User: The target is a Nif11 domain-containing protein from Selenomonadaceae: MALDRSAVIDEVQKLVDAPSVYEGLKAKAEVFLEAVDTPQEKSAFRTLIDEIKSDVLTIDQLISFTESADGVALFGAQRAGEYNAAAKQAKEQGEDTCICPACQAGKEILANQAAIVS

The starting antibody Fv is: VH: QVQLVQSGAEVKKPGASVKVSCKGSGYNFTDYFLHWVRQAPGQRLEWIGEINPEKGIARYNQKFKGRVTLTVDISASTAYMELSSLRSEDTAVYYCARVQTPDDIIDIWGQGTLVTVSS VL: DVVMTQSPLSLPVTPGEPASISCRSSQSRKHFFNTNELNWYLQKPGQSPQLLIYGVSQRASGVPDRFSGSGSGTDFTLKISRVEAEDVGVYYCMQSWFGSYTFGQGTKVEIK

Structure prediction before any mutation:
């Protein structure tokens, strides 16, 4: 079932709280959360949507990154291995989007944006 | 005391292959990724790829995919880079490198290996 | 692919004067992984590269405080507050993108 406005706002909060969220995306999500129930709500949300579209990663990018030195440094070796294995399993099951919390929240926000801007 | 010591200079003909070695000492070899970077005369540094010695997983710059193979011999604390189908533009100094800190910053470099490809 | 562009490519300096080197990436590092890993390297004549600055602004161990880095987004700067004769060489910026590394063209700093 489609998410309502309150649930979409909750997904934006999940995005803000996600461990590896990009600073620029977090900042725009925070601007939107502060704009909730103001005249700027919809314009802040459209700005956030444009940023999410440019930042969401593919499952293949996650697989490659979790095998890289950068990915191991960011997550630690154990967690990078867990993410790598989970990403490969999700890809075998048809997932095309990075399974990290930030990308999954972004995917949900994009799929339900009509709850805010329509 | 951490050192990366590379094999000596090589002269090769077009179409041949070259295998450069990089021996690590003064640290636990499997704890750190090793990177390979090259520098053609008068050109910028160019990242070739990296290898995780613990897992044996290598990742490559797309430019070199299909021509380069990175391997390790853990018992000898030695990494290898093999580049096949050599061309004159592959003439360069080849470096192996390791991060100095846990921040994944390439900081510790071997002395370089000159590979010259000429007919 | 990300392209790193340095300016200037050649920088003759007088000892004791400041120097500034610009590095611009062709893309912002926009992705859900929060990394801002721009590094600066110095390659002195006849030597391997050595790390000067990591994480945009952090000096590597043993690097004098006359070296400083700054920047964000696509634009980054290395400054040398007072150039010394030992500072000659080629300076490279480097950035990672999805675990791959890209270097700038280099800026040759030399005493005039």
């Amino acid at each position: 079932m489609a998410l309502d406005r309150s649930a979409v706002i909750d997904e934006v909060q999940k995005l803000v709280d996600a461990p590896s969220v990009y600073e620029g995306l977090k900042a725009k999500a925070e601007v939107f959360l502060e704009a909730v129930d103001t005249p700027q709500e919809k314009s802040a949300f459209r700005t956030l949507i444009d940023e999410i579209k440019s930042d969401v990663l593919t499952i293949d990018q996650l697989i490659s990154f979790t095998e890289s030195a950068d990915g191991v440094a960011l997550f630690g070796a154990q967690r990078a291995g867990e993410y790598n294995a989970a990403a490969k399993q999700a890809k075998e099951q048809g997932e095309d989007t990075c399974i990290c919390p930030a990308c999954q929240a972004g995917k949900e926000i994009l799929a339900n944006q009509a709850a805010i801007v329509s | 005391q951490v050192q990366l010591v590379q094999s000596g200079a090589e002269v090769k003909k077009p179409g041949a292959s070259v295998k450069v070695s990089c021996k690590g000492s003064g640290y636990n070899f499997t704890d750190y990724f090793l990177h390979w970077v090259r520098q053609a005369p008068g050109q910028r540094l160019e990242w070739i790829g990296e290898i995780n010695p613990e897992k044996g997983i290598a990742r490559y710059n797309q430019k070199f995919k299909g021509r380069v193979t990175l391997t390790v011999d853990i018992s000898a604390s030695t990494a290898y880079m093999e580049l096949s189908s050599l061309r004159s533009e592959d003439t360069a100094v080849y470096y192996c490198a390791r991060v100095q800190t846990p921040d994944d910053i390439i900081d510790i470099w071997g002395q370089g290996t000159l590979v010259t490809v000429s007919s | 692919d990300v392209v790193m562009t340095q300016s200037p490519l050649s920088l003759p300096v007088t000892p004791g004067e400041p120097a500034s080197i610009s590095c611009r990436s062709s893309q912002s590092r926009k992705h859900f992984f929060n990394t801002n890993e721009l590094n600066w390297y110095l390659q002195k004549p006849g030597q391997s590269p050595q790390l000067l600055i990591y994480g945009v602004s952090q000096r590597a161990s043993g690097v004098p405080d006359r070296f400083s880095g700054s920047g964000s987004g696509t634009d980054f700067t290395l400054k040398i507050s007072r150039v010394e004769a030992e500072d000659v060489g080629v300076y490279y910026c480097m950035q990672s993108w999805f675990g791959s590394y890209t270097f700038g063209q280099g800026t040759k700093v030399e005493i005039k």

Where do they meet?

Reply: The site is largely helical. The heavy chain meets the target from S64 to V72, while the light chain covers target Y22 and a hydrophobic patch including L57, L62, F65 and F75. Numbering is sequential along each chain. All structures and binding effects here come from computation, not measurement.

User: What does light-chain F to L at position 98 do?

Reply: This CDR-L3 phenylalanine rests against target L57. With the substitution, computed binding goes up, and this becomes the working design. Leucine keeps that contact and reaches target Q61, so its branched shape may fit better.

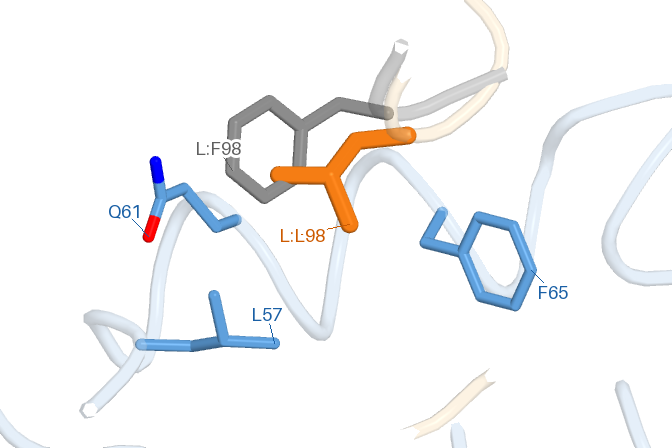
Light-chain F to L at position 98, with the old side chain gray, the new one orange, and target L57, Q61 and F65 blue. In every panel, a dashed line is a polar contact in that particular model; the text goes by what most predictions agree on, which may be fewer bonds.

User: What about light-chain F to I at position 32, N to G at position 34 and T to D at position 35?

Reply: In CDR-L1, F32 touches target L25, A102 and C103; the other two lack steady contacts. The modelled interaction gets stronger, and all three carry forward. I32 forms backbone-to-backbone hydrogen bonds with target Y22 and D55 and nestles against L57, C100, A102 and C103. Light-chain D35 hydrogen-bonds to target Y22, which light-chain G34 grazes. The loop may sit more snugly, but no single substitution can take credit.

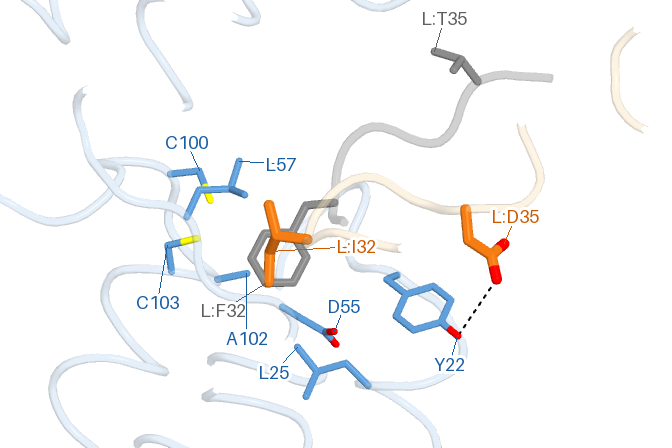
Light-chain F to I at position 32 and T to D at position 35, near target Y22, D55 and C103.

User: And heavy-chain F to D at position 33 and R to G at position 59, with light-chain G to K at position 99?

Reply: F33 contacts target S68, A69 and V72; R59 hydrogen-bonds to target S64; G99 skims target F65, S68 and D70. Computed binding drops sharply, leaving no reliable pose. Lost heavy-chain packing is one possible cause.

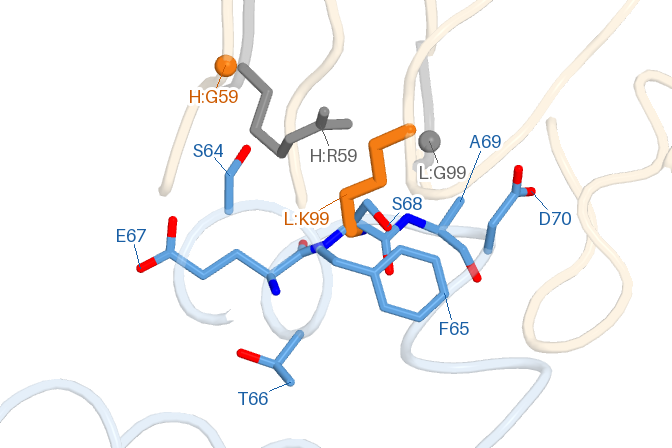
Light-chain G to K at position 99 and heavy-chain R to G at position 59, overlaid on the earlier pose beside target S64 to D70.

User: Light-chain H to N at position 31?

Reply: H31 only brushes target Y22, D55, L57 and F65. The modelled interaction gets weaker. Asparagine settles against target L57, but light-chain I32 loses target C100, suggesting a small shift in the loop.

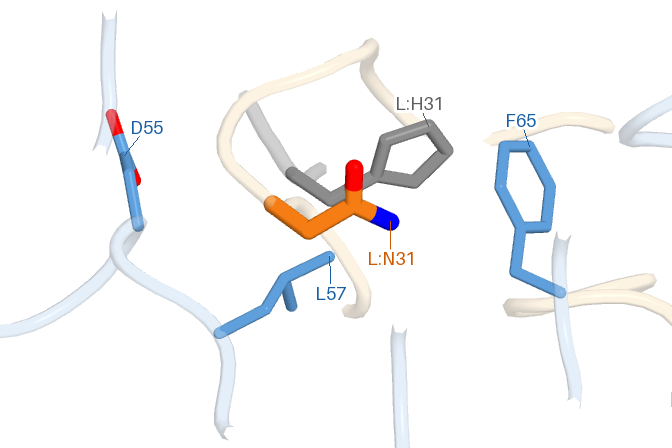
Light-chain H to N at position 31, near target D55, L57 and F65.

User: How does light-chain I to V at position 32 fare?

Reply: I32 lies against target D55, L57, C100, A102 and C103. Computed binding is essentially unchanged, and isoleucine stays. Valine keeps the backbone hydrogen bonds and contact with target L57, C100 and C103, which apparently suffices.

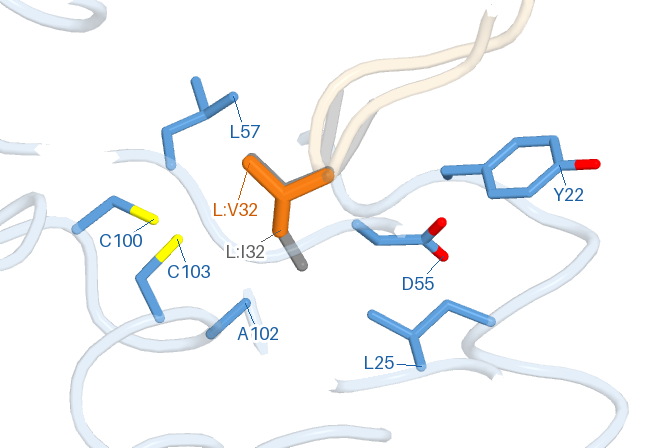
Light-chain I to V at position 32, near target L57, C100 and C103.

User: Suppose the light chain takes K to H at position 30, I to G at position 32 and L to F at position 98?

Reply: K30 forms a salt bridge with target E51, I32 sits by target C103, and L98 touches target L57, Q61 and F65. The modelled interaction gets much weaker, with no dependable placement. Glycine may leave a gap and loosen the loop, though the effects cannot be separated.

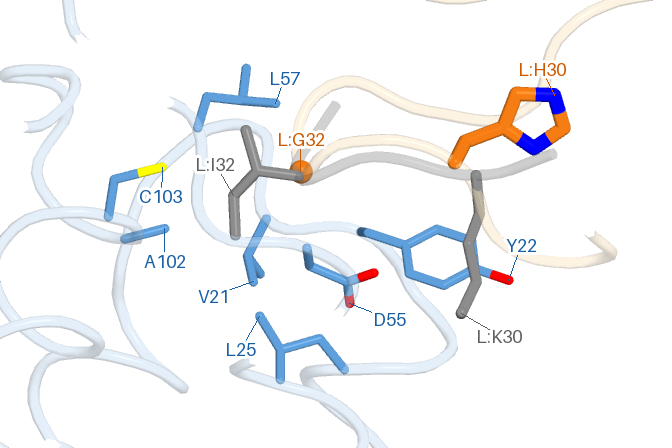
Light-chain I to G at position 32 and K to H at position 30, near target Y22, D55 and L57.

User: What happens with light-chain W to G at position 97?

Reply: This CDR-L3 tryptophan hardly reaches target Q61. Computed binding goes up, and the substitution joins the working design. Glycine grazes target D70, and light-chain H31 gains packing against target F65. However, light-chain D35 loses its hydrogen bond, and light-chain L98 loses target Q61 and F65. Removing bulk may let the loops settle; the contacts alone do not explain the gain.

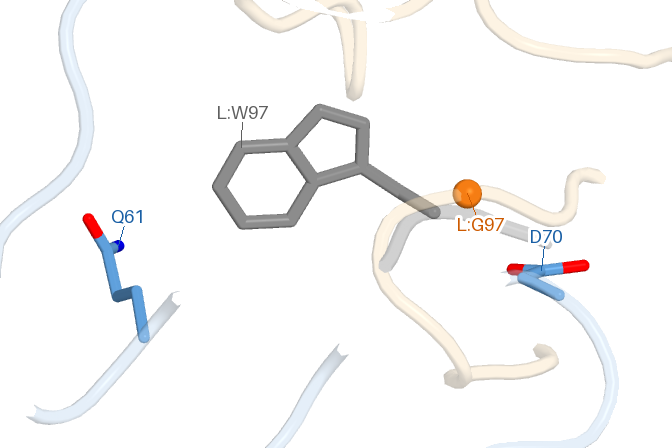
Light-chain W to G at position 97, near target Q61 and D70.

User: And heavy-chain D to N at position 104, with light-chain G to M at position 34 and Y to K at position 101?

Reply: D104, in CDR-H3, touches target A69 and lies near the like charge of target D70. G34 brushes target Y22, and Y101 skims target A69 and D70. The modelled interaction holds about level, so none is kept. N104 hydrogen-bonds to target D70 and M34 meets target F65, but light-chain G99 loses its backbone bond to target D70. Gains and losses may cancel.

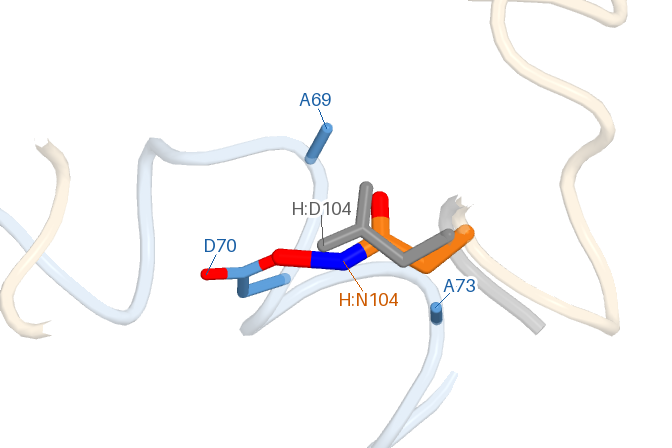
Heavy-chain D to N at position 104, near target A69, D70 and A73.

User: What about heavy-chain F to M at position 33, with light-chain H to Y at position 31 and F to L at position 33?

Reply: Heavy-chain F33 covers target S68, A69 and V72. Light-chain H31 touches target F65, and light-chain F33 occupies the hydrophobic patch. Computed binding falls steeply, and the pose is uncertain. Losing both phenylalanine rings may undermine packing.

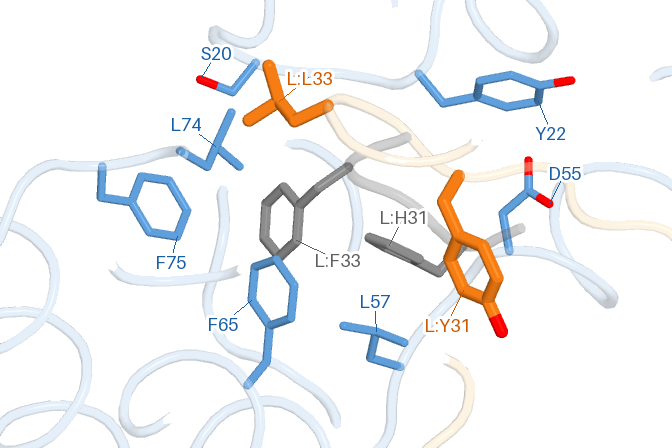
Light-chain F to L at position 33 and H to Y at position 31, overlaid on the earlier pose near target L57, F65 and F75.

User: Light-chain I to S at position 32?

Reply: I32 combines nonpolar packing with backbone bonds to target Y22 and D55. The modelled interaction becomes far weaker. Serine makes only glancing contacts, and light-chain K30 loses its links to target E51 and S54. A small polar side chain probably cannot seat the loop.

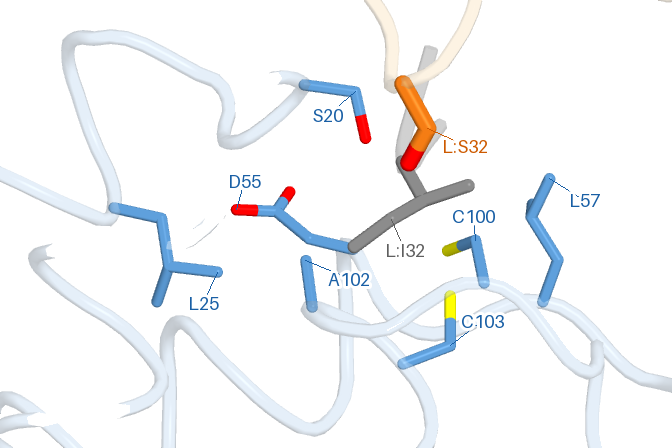
Light-chain I to S at position 32, near target D55, L57 and C103.

User: What does light-chain F to M at position 33 do?

Reply: The ring contacts target S20, L57, L62, F65, L74, F75 and C100. Computed binding goes down a long way. Methinine retains only target F65 and F75, and light-chain I32 shifts off target L57 and C100. The patch seems to need the ring's breadth as well as its hydrophobicity.

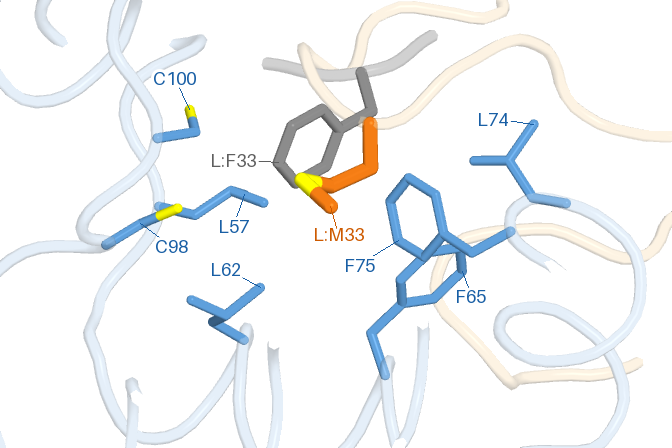
Light-chain F to M at position 33, near target L62, F65 and F75.

User: And heavy-chain R to F at position 59?

Reply: This CDR-H2 arginine hydrogen-bonds to target S64 and lies along E67 and S68. The modelled interaction weakens greatly, and no trustworthy pose emerges. Phenylalanine lacks both the hydrogen-bonding group and a positive charge to complement target E67, which may explain the loss.

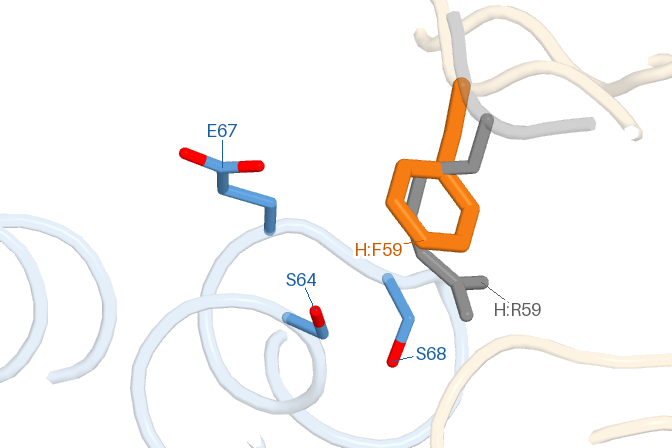
Heavy-chain R to F at position 59, near target S64, E67 and S68.

User: How about light-chain I to R at position 32?

Reply: I32 fits beside target L57 and C103, its backbone bonded to target Y22 and D55. Computed binding goes down sharply. Arginine still touches target L57, C100 and C103, but the backbone bonds disappear, as do light-chain K30's links to target E51 and S54. Its length and charge likely displace the loop.

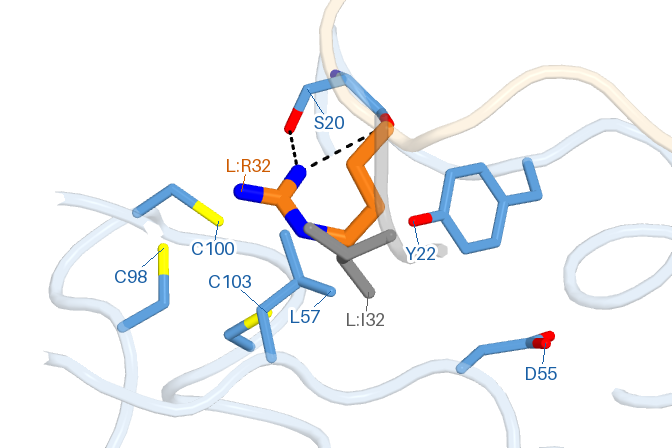
Light-chain I to R at position 32, near target Y22, D55 and L57.

User: Heavy-chain E to K at position 50?

Reply: E50, in CDR-H2, accepts a hydrogen bond from the backbone of target A69. The modelled interaction is much weaker, with no clear arrangement. Lysine's side chain cannot accept that bond, a plausible cause.

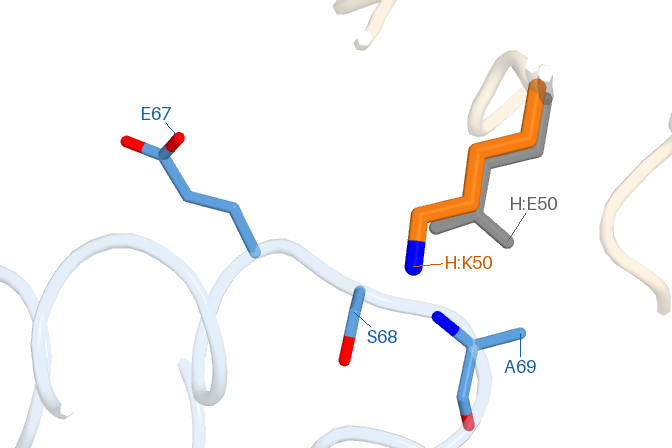
Heavy-chain E to K at position 50, overlaid on the earlier pose near target E67, S68 and A69.

User: What about light-chain K to H at position 30 alone?

Reply: K30 touches target Y22, hydrogen-bonds to S54 and forms salt bridges with E51 and D55. Computed binding goes down. Histidine hydrogen-bonds to target E51, S54 and D55 but is mostly neutral, so the charge appears to matter.

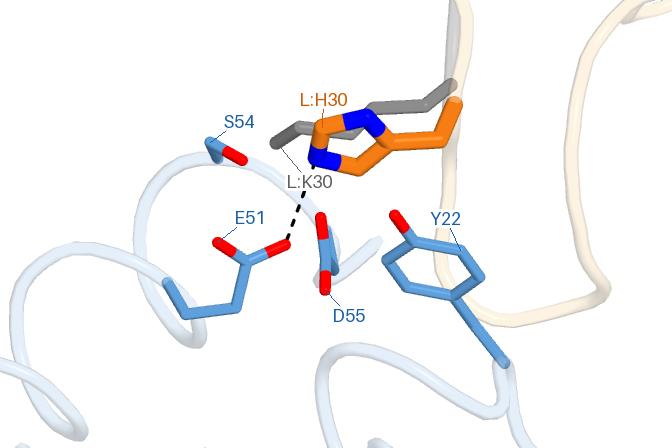
Light-chain K to H at position 30, near target Y22, E51, S54 and D55.

User: And heavy-chain E to Y at position 50?

Reply: The glutamate bonds to target A69's backbone. With tyrosine, the modelled interaction gets far weaker, and the complex cannot be placed reliably. Since lysine fares similarly, losing the carboxylate may matter more than which side chain replaces it.

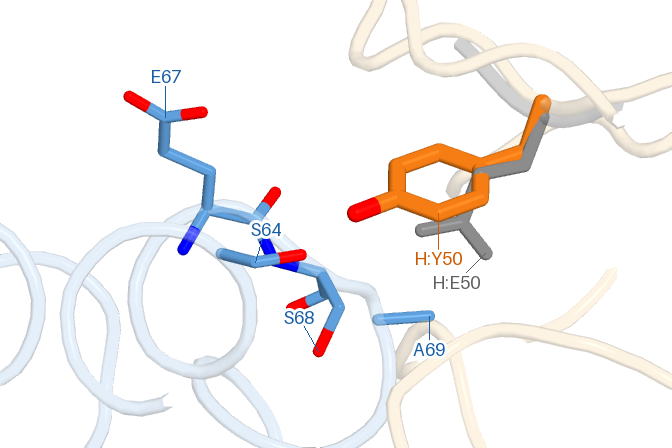
Heavy-chain E to Y at position 50, overlaid on the earlier pose near target S68 and A69.

User: What of heavy-chain F to S at position 33, with light-chain K to N at position 30 and I to Y at position 32?

Reply: Heavy-chain F33 rests on target S68, A69 and V72, K30 pairs with target E51 and D55, and I32 tucks against target C103. Computed binding falls heavily, without a credible pose. Lost packing, lost charge and crowding could all contribute.

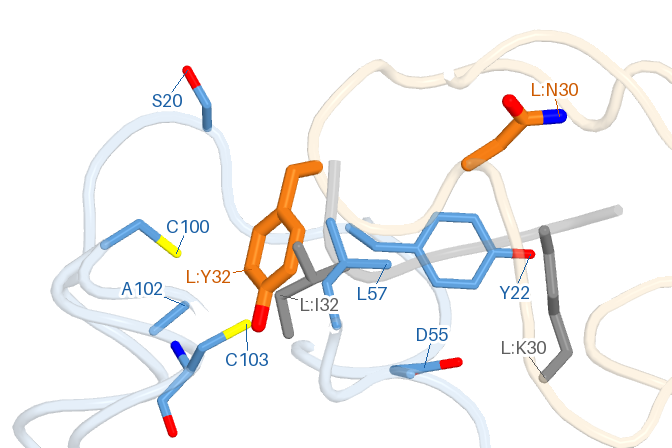
Light-chain I to Y at position 32 and K to N at position 30, near target Y22, D55 and C103.

User: Which design comes out best?

Reply: It is the working design with light-chain I32, G34, D35, G97 and L98 and an unchanged heavy chain. Its modelled interaction is far stronger than at the start, and its interface is confidently predicted.

Its sequence is: VH: QVQLVQSGAEVKKPGASVKVSCKGSGYNFTDYFLHWVRQAPGQRLEWIGEINPEKGIARYNQKFKGRVTLTVDISASTAYMELSSLRSEDTAVYYCARVQTPDDIIDIWGQGTLVTVSS VL: DVVMTQSPLSLPVTPGEPASISCRSSQSRKHIFGDNELNWYLQKPGQSPQLLIYGVSQRASGVPDRFSGSGSGTDFTLKISRVEAEDVGVYYCMQSGLGSYTFGQGTKVEIK

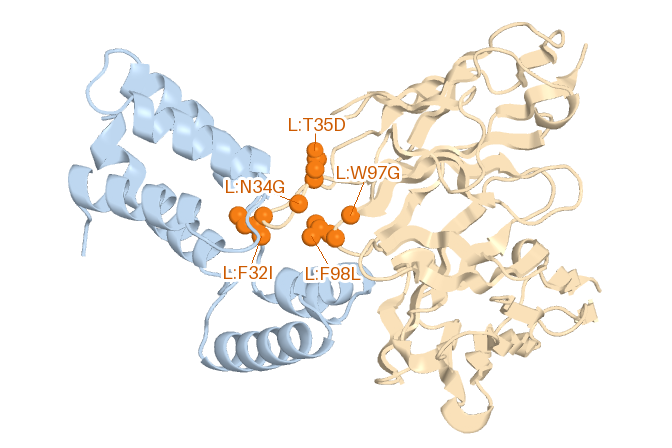
The whole complex, with the target pale blue, the binder pale orange and side chains that differ from the start as orange spheres.

User: What does this target want from a binder?

Reply: The predictions favor a closely seated light-chain CDR-L1: a positive charge at position 30 for target E51 and D55, histidine over asparagine at 31, isoleucine or valine at 32 with its backbone bonded to the target, and phenylalanine at 33 for the hydrophobic patch. In CDR-L3, they favor glycine at 97 and leucine at 98 over the original aromatics.

On the heavy chain, they favor E50 and R59 for hydrogen bonds to target A69 and S64. Heavy-chain F33 probably helps too, though it is never changed alone. They disfavor serine or arginine at light-chain 32, methionine at light-chain 33, lysine or tyrosine at heavy-chain 50, and phenylalanine at heavy-chain 59.